User: The target is a DUF1828 domain-containing protein from the bacterium Schleiferilactobacillus harbinensis, and the binder is a 68-residue minibinder.
Target sequence: MQTTFQFSCIDDSHIRFNTPLTAPYGDGITLLITAHDDDRFLVSDQGYTIWNLESRGISMTRSGSARFDQLQKIVHNNYADFDPATLNIFMAGTRAVLPTMINAVLNTVLTVSDFAFSKVFLPE
Starting binder sequence: MSRRERYRRFIRFLRRQIRFLKDALEEFEEKFSGTKDRKVFFKELAKYLQKVLKIILKSYQEFLKEMK

Co-folded model of the target and the binder:
């Protein structure tokens, strides 16, 4: 269980960032920053966001569902990407756009999590 | 304070930290935009994020006091 903000430099090409647990409404955000050759980077939640929601019974990936439509909309509006095979919410790019990439993935992850939990715990 | 309101306040707090992090990272990128060595850039990024984390942790402790 993640109880505080944490930053870990795993090695010379990977940085992990975690936020506190949002319990009882969800898990914390986890993010991996990966440096590749040619000054390129990948920012990814490693599929943690969607996997945690689905393990709690909140399906975000059923084709044709309103939740899946909203997931795609959130990803698009934040200029992030989503891989349904790995559940990754991610963005790849060059060094110059790395701040934008980190911000985009973090906002996407938070907005997806907020949408999912607000529908369960904050009835209209 | 209800669980619903505590949740909403935590989400707002996280969005404020994400905005702060964006601004801090933009400042970092401007300062290190001329760095040619990819490993030096990544090492400096890691050091900078540790400093940013310390500020976020202080803000989080203040947030937790307000929630009591």
């Amino acid at each position: 269980m993640q109880t505080t903000f944490q930053f870990s430099c795993i090695d010379d090409s990977h940085i992990r960032f975690n936020t506190p647990l949002t319990a009882p409404y969800g898990d914390g955000i986890t993010l991996l920053i990966t440096a590749h050759d040619d000054d390129r980077f990948l920012v990814s939640d490693q599929g943690y966001t969607i996997w945690n929601l689905e393990s709690r019974g909140i399906s975000m990936t059923r084709s044709g569902s309103a939740r899946f439509d909203q997931l795609q909309k959130i990803v698009h509006n934040n200029y992030a990407d989503f891989d349904p095979a790995t559940l990754n919410i991610f963005m790849a790019g060059t060094r110059a756009v790395l701040p934008t990439m980190i911000n985009a993935v973090l906002n996407t992850v938070l907005t997806v999590s907020d949408f999912a939990f607000s529908k369960v715990f904050l009835p209209e | 304070m209800s669980r619903r309101e505590r949740y909403r306040r935590f989400i707002r707090f996280l969005r404020r930290q994400i905005r702060f992090l964006k601004d801090a990272l933009e400042e970092f990128e401007e300062k290190f935009s001329g760095t040619k060595d990819r490993k030096v850039f990544f090492k400096e990024l890691a050091k900078y994020l540790q400093k940013v984390l310390k500020i976020i942790l202080k803000s989080y402790q203040e947030f937790l006091k307000e929630m009591k």
What does the site look like?

Expert: It is largely greasy, with a few charged spots. The binder's first helix lies along target helix residues such as Pro99, Ile102, Leu106, Leu110 and Asp114. Its second helix covers target strand residues, including Phe7, Ile15 and Phe41, and reaches Phe5 and Pro20 in nearby loops. The loop between the helices meets the target's Arg95. Every structure and every ranking here comes from a computer model; no assay has measured binding.

User: The first design makes four substitutions: glutamate in place of Arg8, threonine in place of Leu25, tyrosine in place of Gly34 and leucine in place of Ile56. How does it fare?

Expert: Its predicted affinity is about the same, so the starting design remains the best so far. Leu25 packs against the target's Pro99 and Ile102; Thr25 keeps only Pro99, perhaps because it is smaller, while the binder's Leu21 picks up Ile102 and Phe17. Residue 56 trades the target's Phe5 for Pro20. Position 8 has no steady contact either way, and position 34 only grazes Arg95.

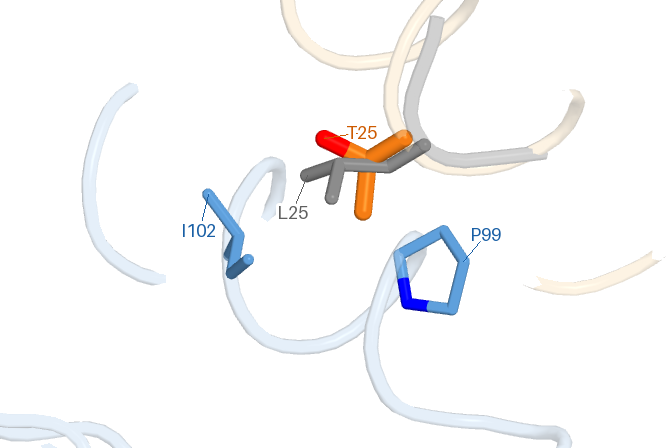
Threonine in place of Leu25 (old side chain gray, new one orange) beside the target's Pro99 and Ile102 (blue). Throughout, dashed lines are the polar contacts of just the one model drawn; some don't hold up in repeat predictions, and the text doesn't count them.

User: Next, again from the starting design: aspartate in place of Arg8, alanine in place of Ser33, and leucine in place of both Phe41 and Ala46.

Expert: This design ranks far worse, and the starting design stays in front. Phe41, on the second helix, packs against the target's Phe41 and Arg95; Leu41 keeps only Arg95. Leu46 holds Phe7 but swaps the target's Ile15 for Ser8. The backbone hydrogen bond from position 33 to Arg95 survives. Losing an aromatic side chain beside the target's Phe41 may contribute, but the four changes cannot be separated.

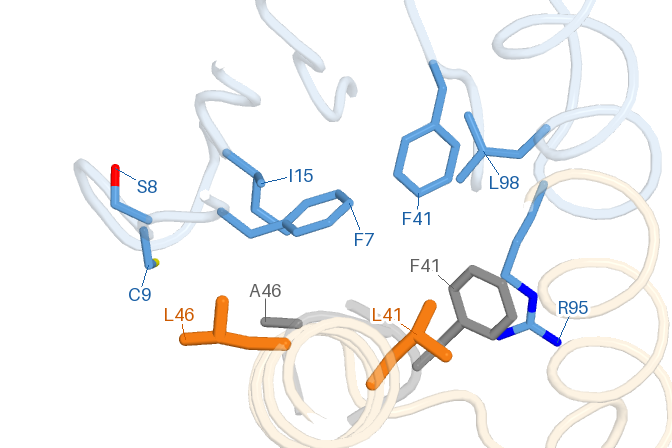
Leucine in place of Phe41 and of Ala46, with the target's Phe7, Ser8, Ile15, Phe41 and Arg95 among the residues drawn.

User: What if asparagine replaces Arg3, histidine replaces Phe32, proline replaces Ser33 and aspartate replaces Phe41?

Expert: That combination is computed to be strongly unfavorable, so it is not carried forward. The model finds no reliable placement for it, which leaves no new contacts to compare. In the starting design, Arg3 and Phe32 make only marginal contact with the target, whereas Ser33 and Phe41 both engage it. Aspartate is small and charged, a likely poor substitute for an aromatic ring beside the target's Phe41, though the other changes may matter too.

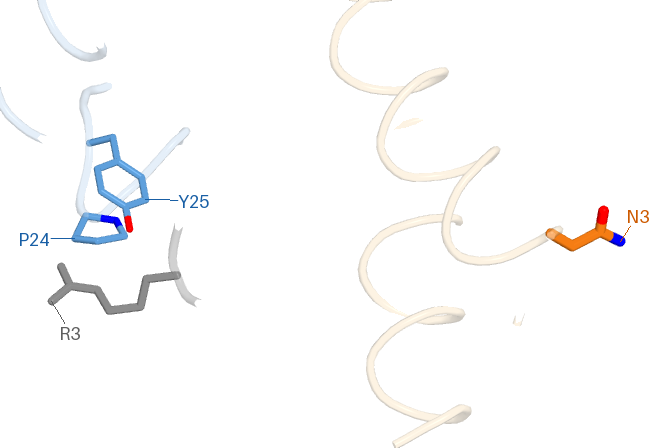
Asparagine in place of Arg3, laid onto the earlier design's pose, near the target's Pro24 and Tyr25.

User: Then consider glutamate in place of both Arg3 and Phe10, methionine in place of Phe42 and isoleucine in place of Leu49.

Expert: No real change in affinity is expected, and the starting design is kept. Phe42 sits in a pocket lined by target residues from Asp12 to Ile15 plus Ile33, Ala35 and Phe41. Met42 keeps most of those contacts, losing Asp12 and Ile33, plausibly because it too is large and nonpolar. Ile49 still packs on the target's Phe7, while Glu10 only grazes Thr22, where Phe10 had packed.

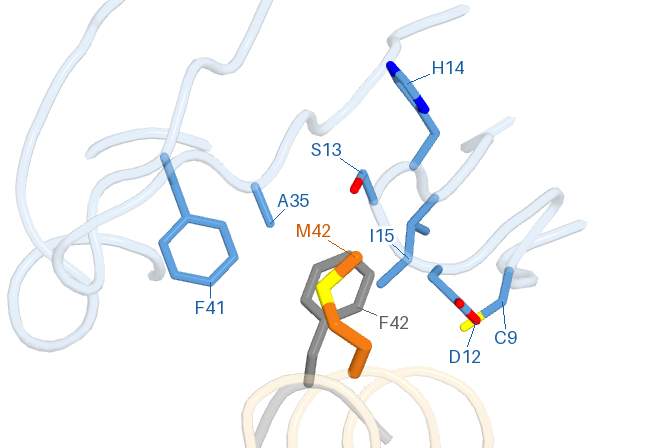
Methionine in place of Phe42, surrounded by target residues including His14, Ile15, Ala35 and Phe41.

User: How about histidine in place of Leu14, lysine in place of Leu49, valine in place of Ile56 and tryptophan in place of Tyr60?

Expert: Predicted affinity is far lower, and the starting design is still the one to build on. All four original side chains touch nonpolar target residues: Leu14 meets Leu110, Leu49 meets Phe7, Ile56 meets Phe5, and Tyr60 meets Phe5 and Pro20. The new design has no dependable pose. Lysine's charge facing Phe7 is one plausible problem, but this design alone cannot single it out.

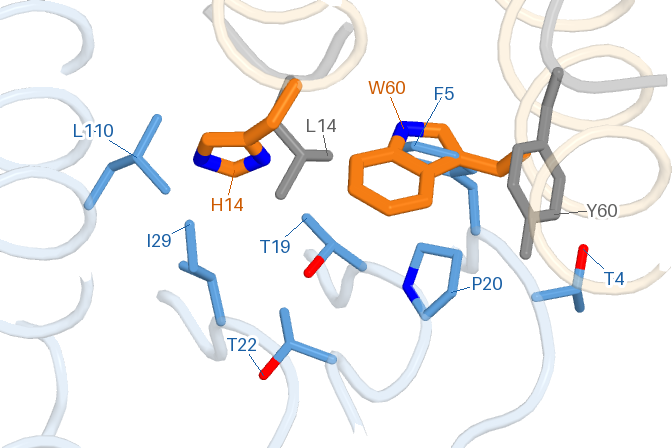
Histidine in place of Leu14 and tryptophan in place of Tyr60, laid onto the earlier pose, with the target's Phe5, Pro20 and Leu110 among the residues drawn.

User: Now a single substitution in the starting design: tyrosine in place of Phe41.

Expert: It ranks far worse and is dropped. Tyr41 gains a hydrogen bond to the target's Arg95 but no longer packs on the target's Phe41. The whole pose shifts, and the binder's Tyr7 loses its hydrogen bond to Asp114. Tyrosine's added hydroxyl is polar, which may suit this greasy contact poorly.

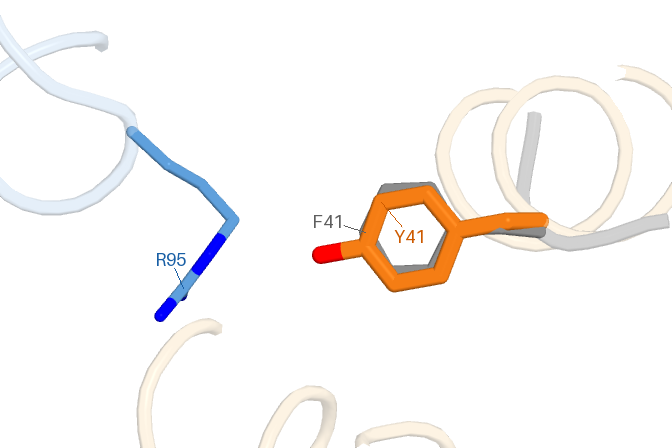
Tyrosine in place of Phe41 beside the target's Arg95, with the old binder laid onto the new pose.

User: And lysine in place of Leu45, alone?

Expert: This substitution is expected to reduce affinity greatly, so Leu45 stays. Leu45 faces the target from the second helix and packs on Ile15. With lysine the model gives no trustworthy pose. A likely reason is that a charged side chain is costly to bury against isoleucine.

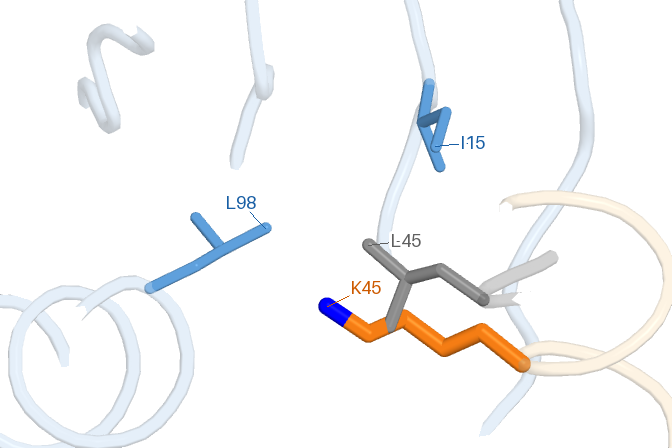
Lysine in place of Leu45, near the target's Ile15 and Leu98.

User: One turn further along that helix, what does lysine do in place of Leu49, by itself?

Expert: It is computed to be highly unfavorable, and the starting design remains the best so far. Leu49 packs on the target's Phe7; Lys49 makes no steady contact. The pose moves, and the binder's Phe41 and Ala46 lose their contacts with the target's Phe41 and Ile15. Again, charge probably sits badly in a nonpolar patch. The result also shows that Lys49 is damaging without the partners it had in the earlier combination.

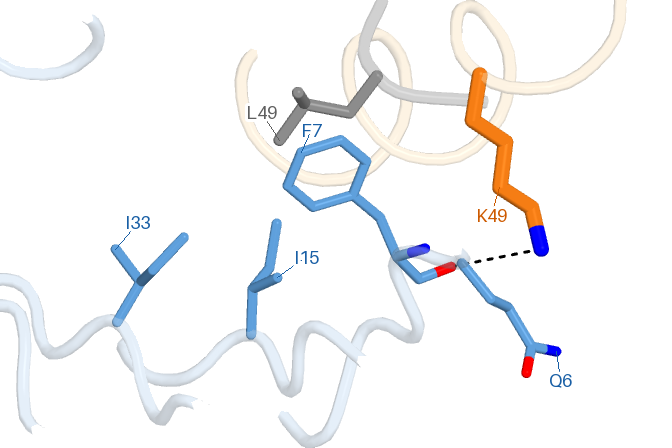
Lysine in place of Leu49, with the target's Gln6, Phe7, Ile15 and Ile33.

User: Consider tyrosine in place of both Arg15 and Leu21, with isoleucine in place of both Leu25 and Leu49.

Expert: The design ranks far worse, so none of the four is kept. Arg15, on the first helix, packs on the target's Leu110, hydrogen-bonds to Thr111 and pairs with the negative charge of Asp114. Tyrosine cannot supply that positive charge, which may hurt. However, no confident pose emerges, and the blame cannot be divided among the four.

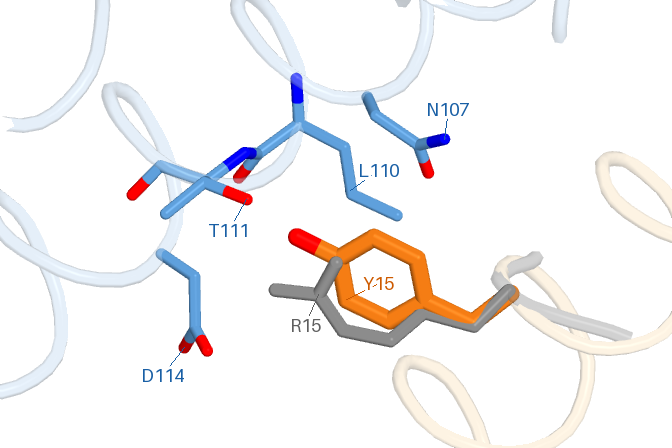
Tyrosine in place of Arg15, laid onto the earlier pose, near the target's Asn107, Leu110, Thr111 and Asp114.

User: What about proline in place of Ile18, alone?

Expert: Predicted affinity falls sharply, and Ile18 is retained. It sits mid-helix and packs on the target's Leu106 and Leu110. The proline design has no reliable pose. Proline tends to disrupt a helix when placed in its middle, so the damage may be to the binder's shape as well as to the contact.

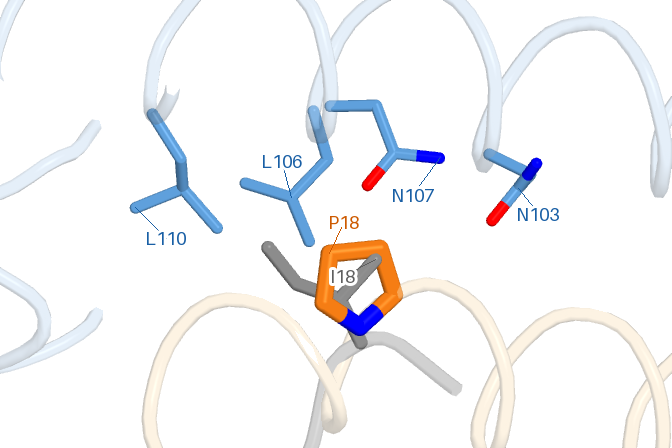
Proline in place of Ile18, facing the target's Asn103, Leu106, Asn107 and Leu110.

User: Does phenylalanine in place of Leu25, alone, suit the groove by Pro99 and Ile102?

Expert: The prediction says no: it ranks far worse, leaving the starting design in place. Leucine packs on both target residues, but the phenylalanine version settles into no credible pose. Phenylalanine is equally greasy but bulkier, so size is the likelier difficulty.

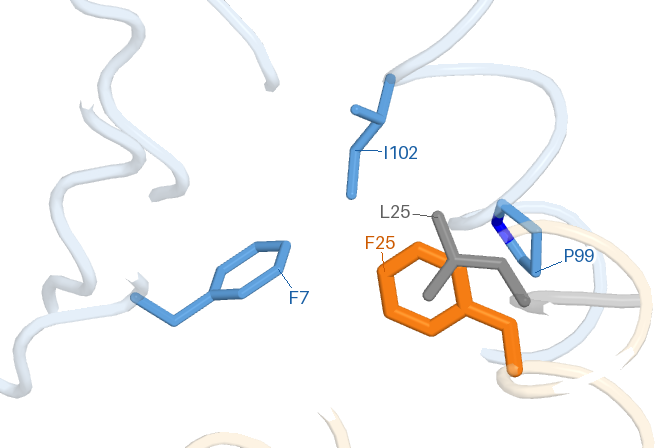
Phenylalanine in place of Leu25, with the target's Phe7, Pro99 and Ile102.

User: The next design has phenylalanine in place of Arg8, glutamate in place of Arg15, aspartate in place of Leu45 and serine in place of Tyr60.

Expert: A large loss of affinity is expected, and the design is set aside. No pose can be trusted. Arg15 had paired with the target's Asp114, Leu45 had packed on Ile15, and Tyr60 on Phe5 and Pro20. Glutamate near Asp114 would set like charges together, a plausible cost, though the combination does not isolate it.

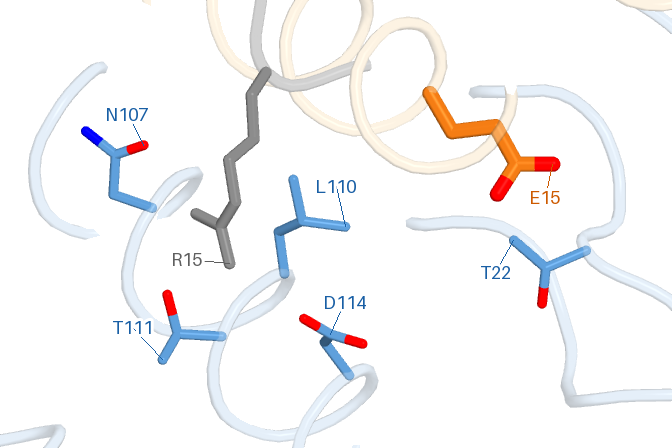
Glutamate in place of Arg15, laid onto the earlier pose, with the target's Leu110, Thr111 and Asp114 among the residues drawn.

User: Then proline in place of Leu14, alone.

Expert: This is another strongly unfavorable prediction, and the starting design holds. Leu14 lies within the first helix and packs on the target's Leu110. With Pro14 the model is unsure where the binder sits, probably because proline disturbs the helix.

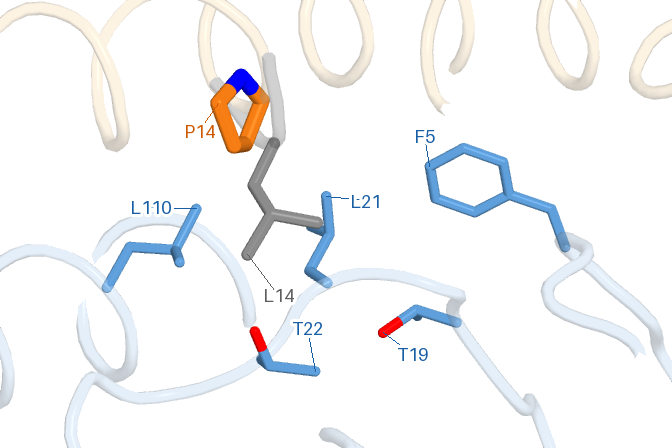
Proline in place of Leu14, with the target's Leu21, Thr22 and Leu110 among the residues drawn.

User: And glutamate at that same position, in place of Leu14, alone?

Expert: It ranks better, and becomes the best design so far. Glu14 gives up Leu110 but packs on the target's Leu21, and its side chain hydrogen-bonds to the backbone of Thr22. Leucine's side chain cannot form such a bond, which may explain the gain. Elsewhere, the binder's Arg3 gains Leu122 and Leu57 gains Pro20, while Tyr60 loses Phe5.

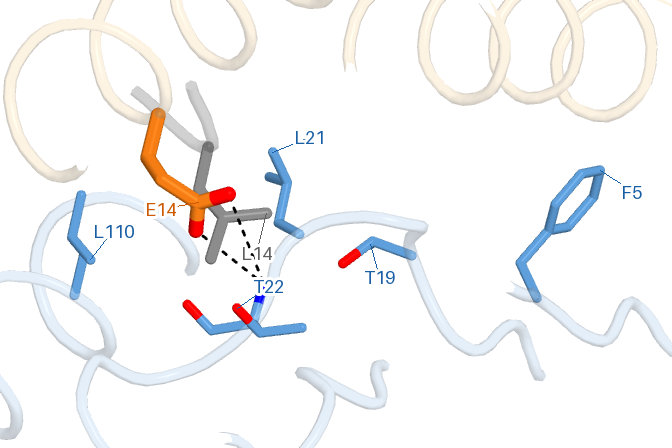
Glutamate in place of Leu14, with the target's Leu21, Thr22 and Leu110 among the residues drawn.

User: Building on the Glu14 design, what happens with valine in place of Ile11, lysine in place of Leu21, isoleucine in place of Leu53 and phenylalanine in place of Leu64?

Expert: Affinity is predicted to be far lower, so the Glu14 design is unchanged. Ile11 packs on the target's Asp114, and Leu53 on Phe5, Phe17 and Pro20; Leu21 only grazes the target, and Leu64 has no steady contact. Without a confident pose, the contacts do not show which substitution is at fault.

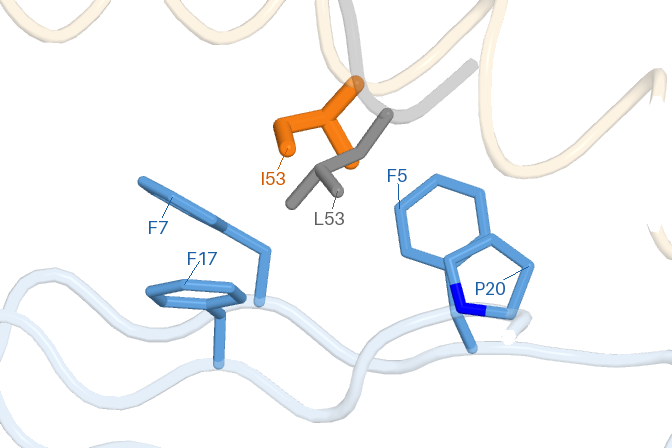
Isoleucine in place of Leu53, laid onto the earlier pose, among the target's Phe5, Phe7, Phe17 and Pro20.

User: Also from the Glu14 design: tryptophan in place of Phe10, isoleucine in place of Leu49, valine in place of Leu53 and histidine in place of Tyr60.

Expert: It ranks worse, though not drastically, and is not adopted. Trp10 adds the target's Ala23 and Pro24 to Thr22, Ile49 touches both Phe7 and Phe17, and Val53 keeps its contacts. His60, however, only grazes Pro20 and Leu21, where Tyr60 had packed on and hydrogen-bonded to Thr22. That lost bond may outweigh the gains, but the four changes came together.

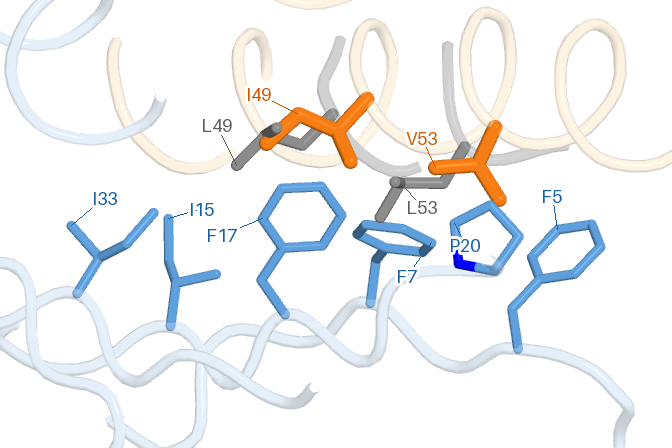
Valine in place of Leu53 and isoleucine in place of Leu49, with the target's Phe5, Phe7, Phe17 and Pro20 among the residues drawn.

User: What does leucine do in place of Tyr7, alone, in the Glu14 design?

Expert: Its computed effect is severely unfavorable, so Tyr7 stays. Tyr7 packs on the target's Pro24, Asp114, Phe117 and Leu122 and hydrogen-bonds to Asp114. Leu7 keeps only Leu122. Leucine has neither the ring nor the hydroxyl, a probable reason for the loss.

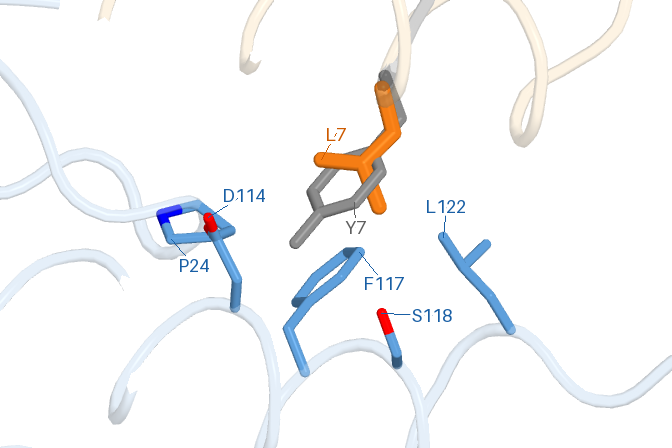
Leucine in place of Tyr7, with the target's Pro24, Asp114, Phe117, Ser118 and Leu122.

User: Last, in the Glu14 design: glutamate in place of both Phe10 and Gln50, leucine in place of Glu29 and lysine in place of Tyr60.

Expert: This design is expected to enhance affinity and replaces the Glu14 design as the best. Lys60 keeps a hydrogen bond to the target's Thr22 and adds one to the backbone of Pro20. Glu10 moves from Thr22 to Ala23, while Leu29 and Glu50 keep the contacts of the residues they replace. Glu14 also gains a hydrogen bond to the backbone of Ala23. The extra polar contacts may help, but no single substitution can take the credit.

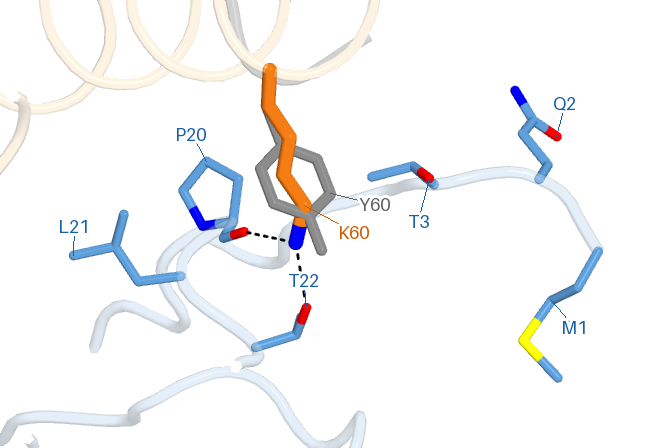
Lysine in place of Tyr60, near the target's Pro20, Leu21 and Thr22.

User: So which design finishes on top, and what does this target want from a binder?

Expert: The last one, with Glu10, Glu14, Leu29, Glu50 and Lys60, is the overall best and ranks far better than the starting design.
Final binder sequence: MSRRERYRREIRFERRQIRFLKDALEEFLEKFSGTKDRKVFFKELAKYLEKVLKIILKSKQEFLKEMK

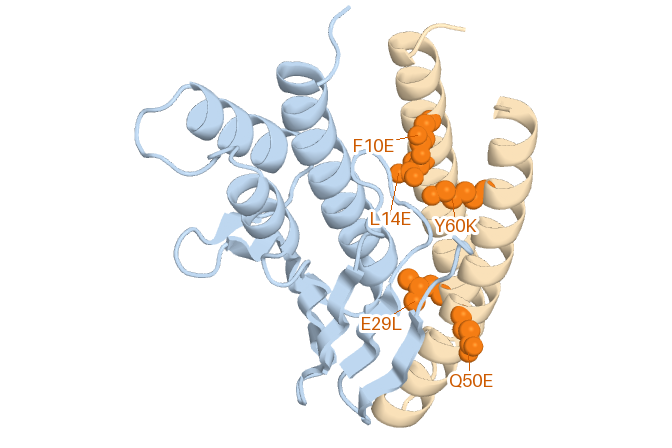
The whole final complex, target pale blue and binder pale orange, with the side chains that differ from the start shown as orange spheres.

The predictions favor a nonpolar second helix against the target's strands. Leu45 and Leu49 face Ile15, Phe7 and Phe17, and lysine alone at either position is strongly disfavored. Isoleucine at 49 keeps the contact, but appears only in combinations. Phe41 is best left as it is, since even tyrosine ranks far worse. Position 42 wants a large nonpolar side chain; methionine appears in a combination that breaks even.

On the first helix, Tyr7 matters for its packing and its hydrogen bond to the target's Asp114. Ile18 and Leu25 fill greasy contacts; proline at 18 and phenylalanine at 25 are each predicted to be very costly. Arg15 suits the area around Thr111 and Asp114, but its replacements were never tested alone.

Near the target's Pro20 to Ala23, polar side chains that reach the backbone look useful. Glutamate at 14 is the clearest case, as it ranks better by itself, while proline there ranks far worse. Lysine at 60 and glutamate at 10 look promising, with their separate effects unresolved. In short, the predictions favor keeping the core contacts greasy and well sized, placing polar groups at this edge, and keeping proline out of the middle of the first helix.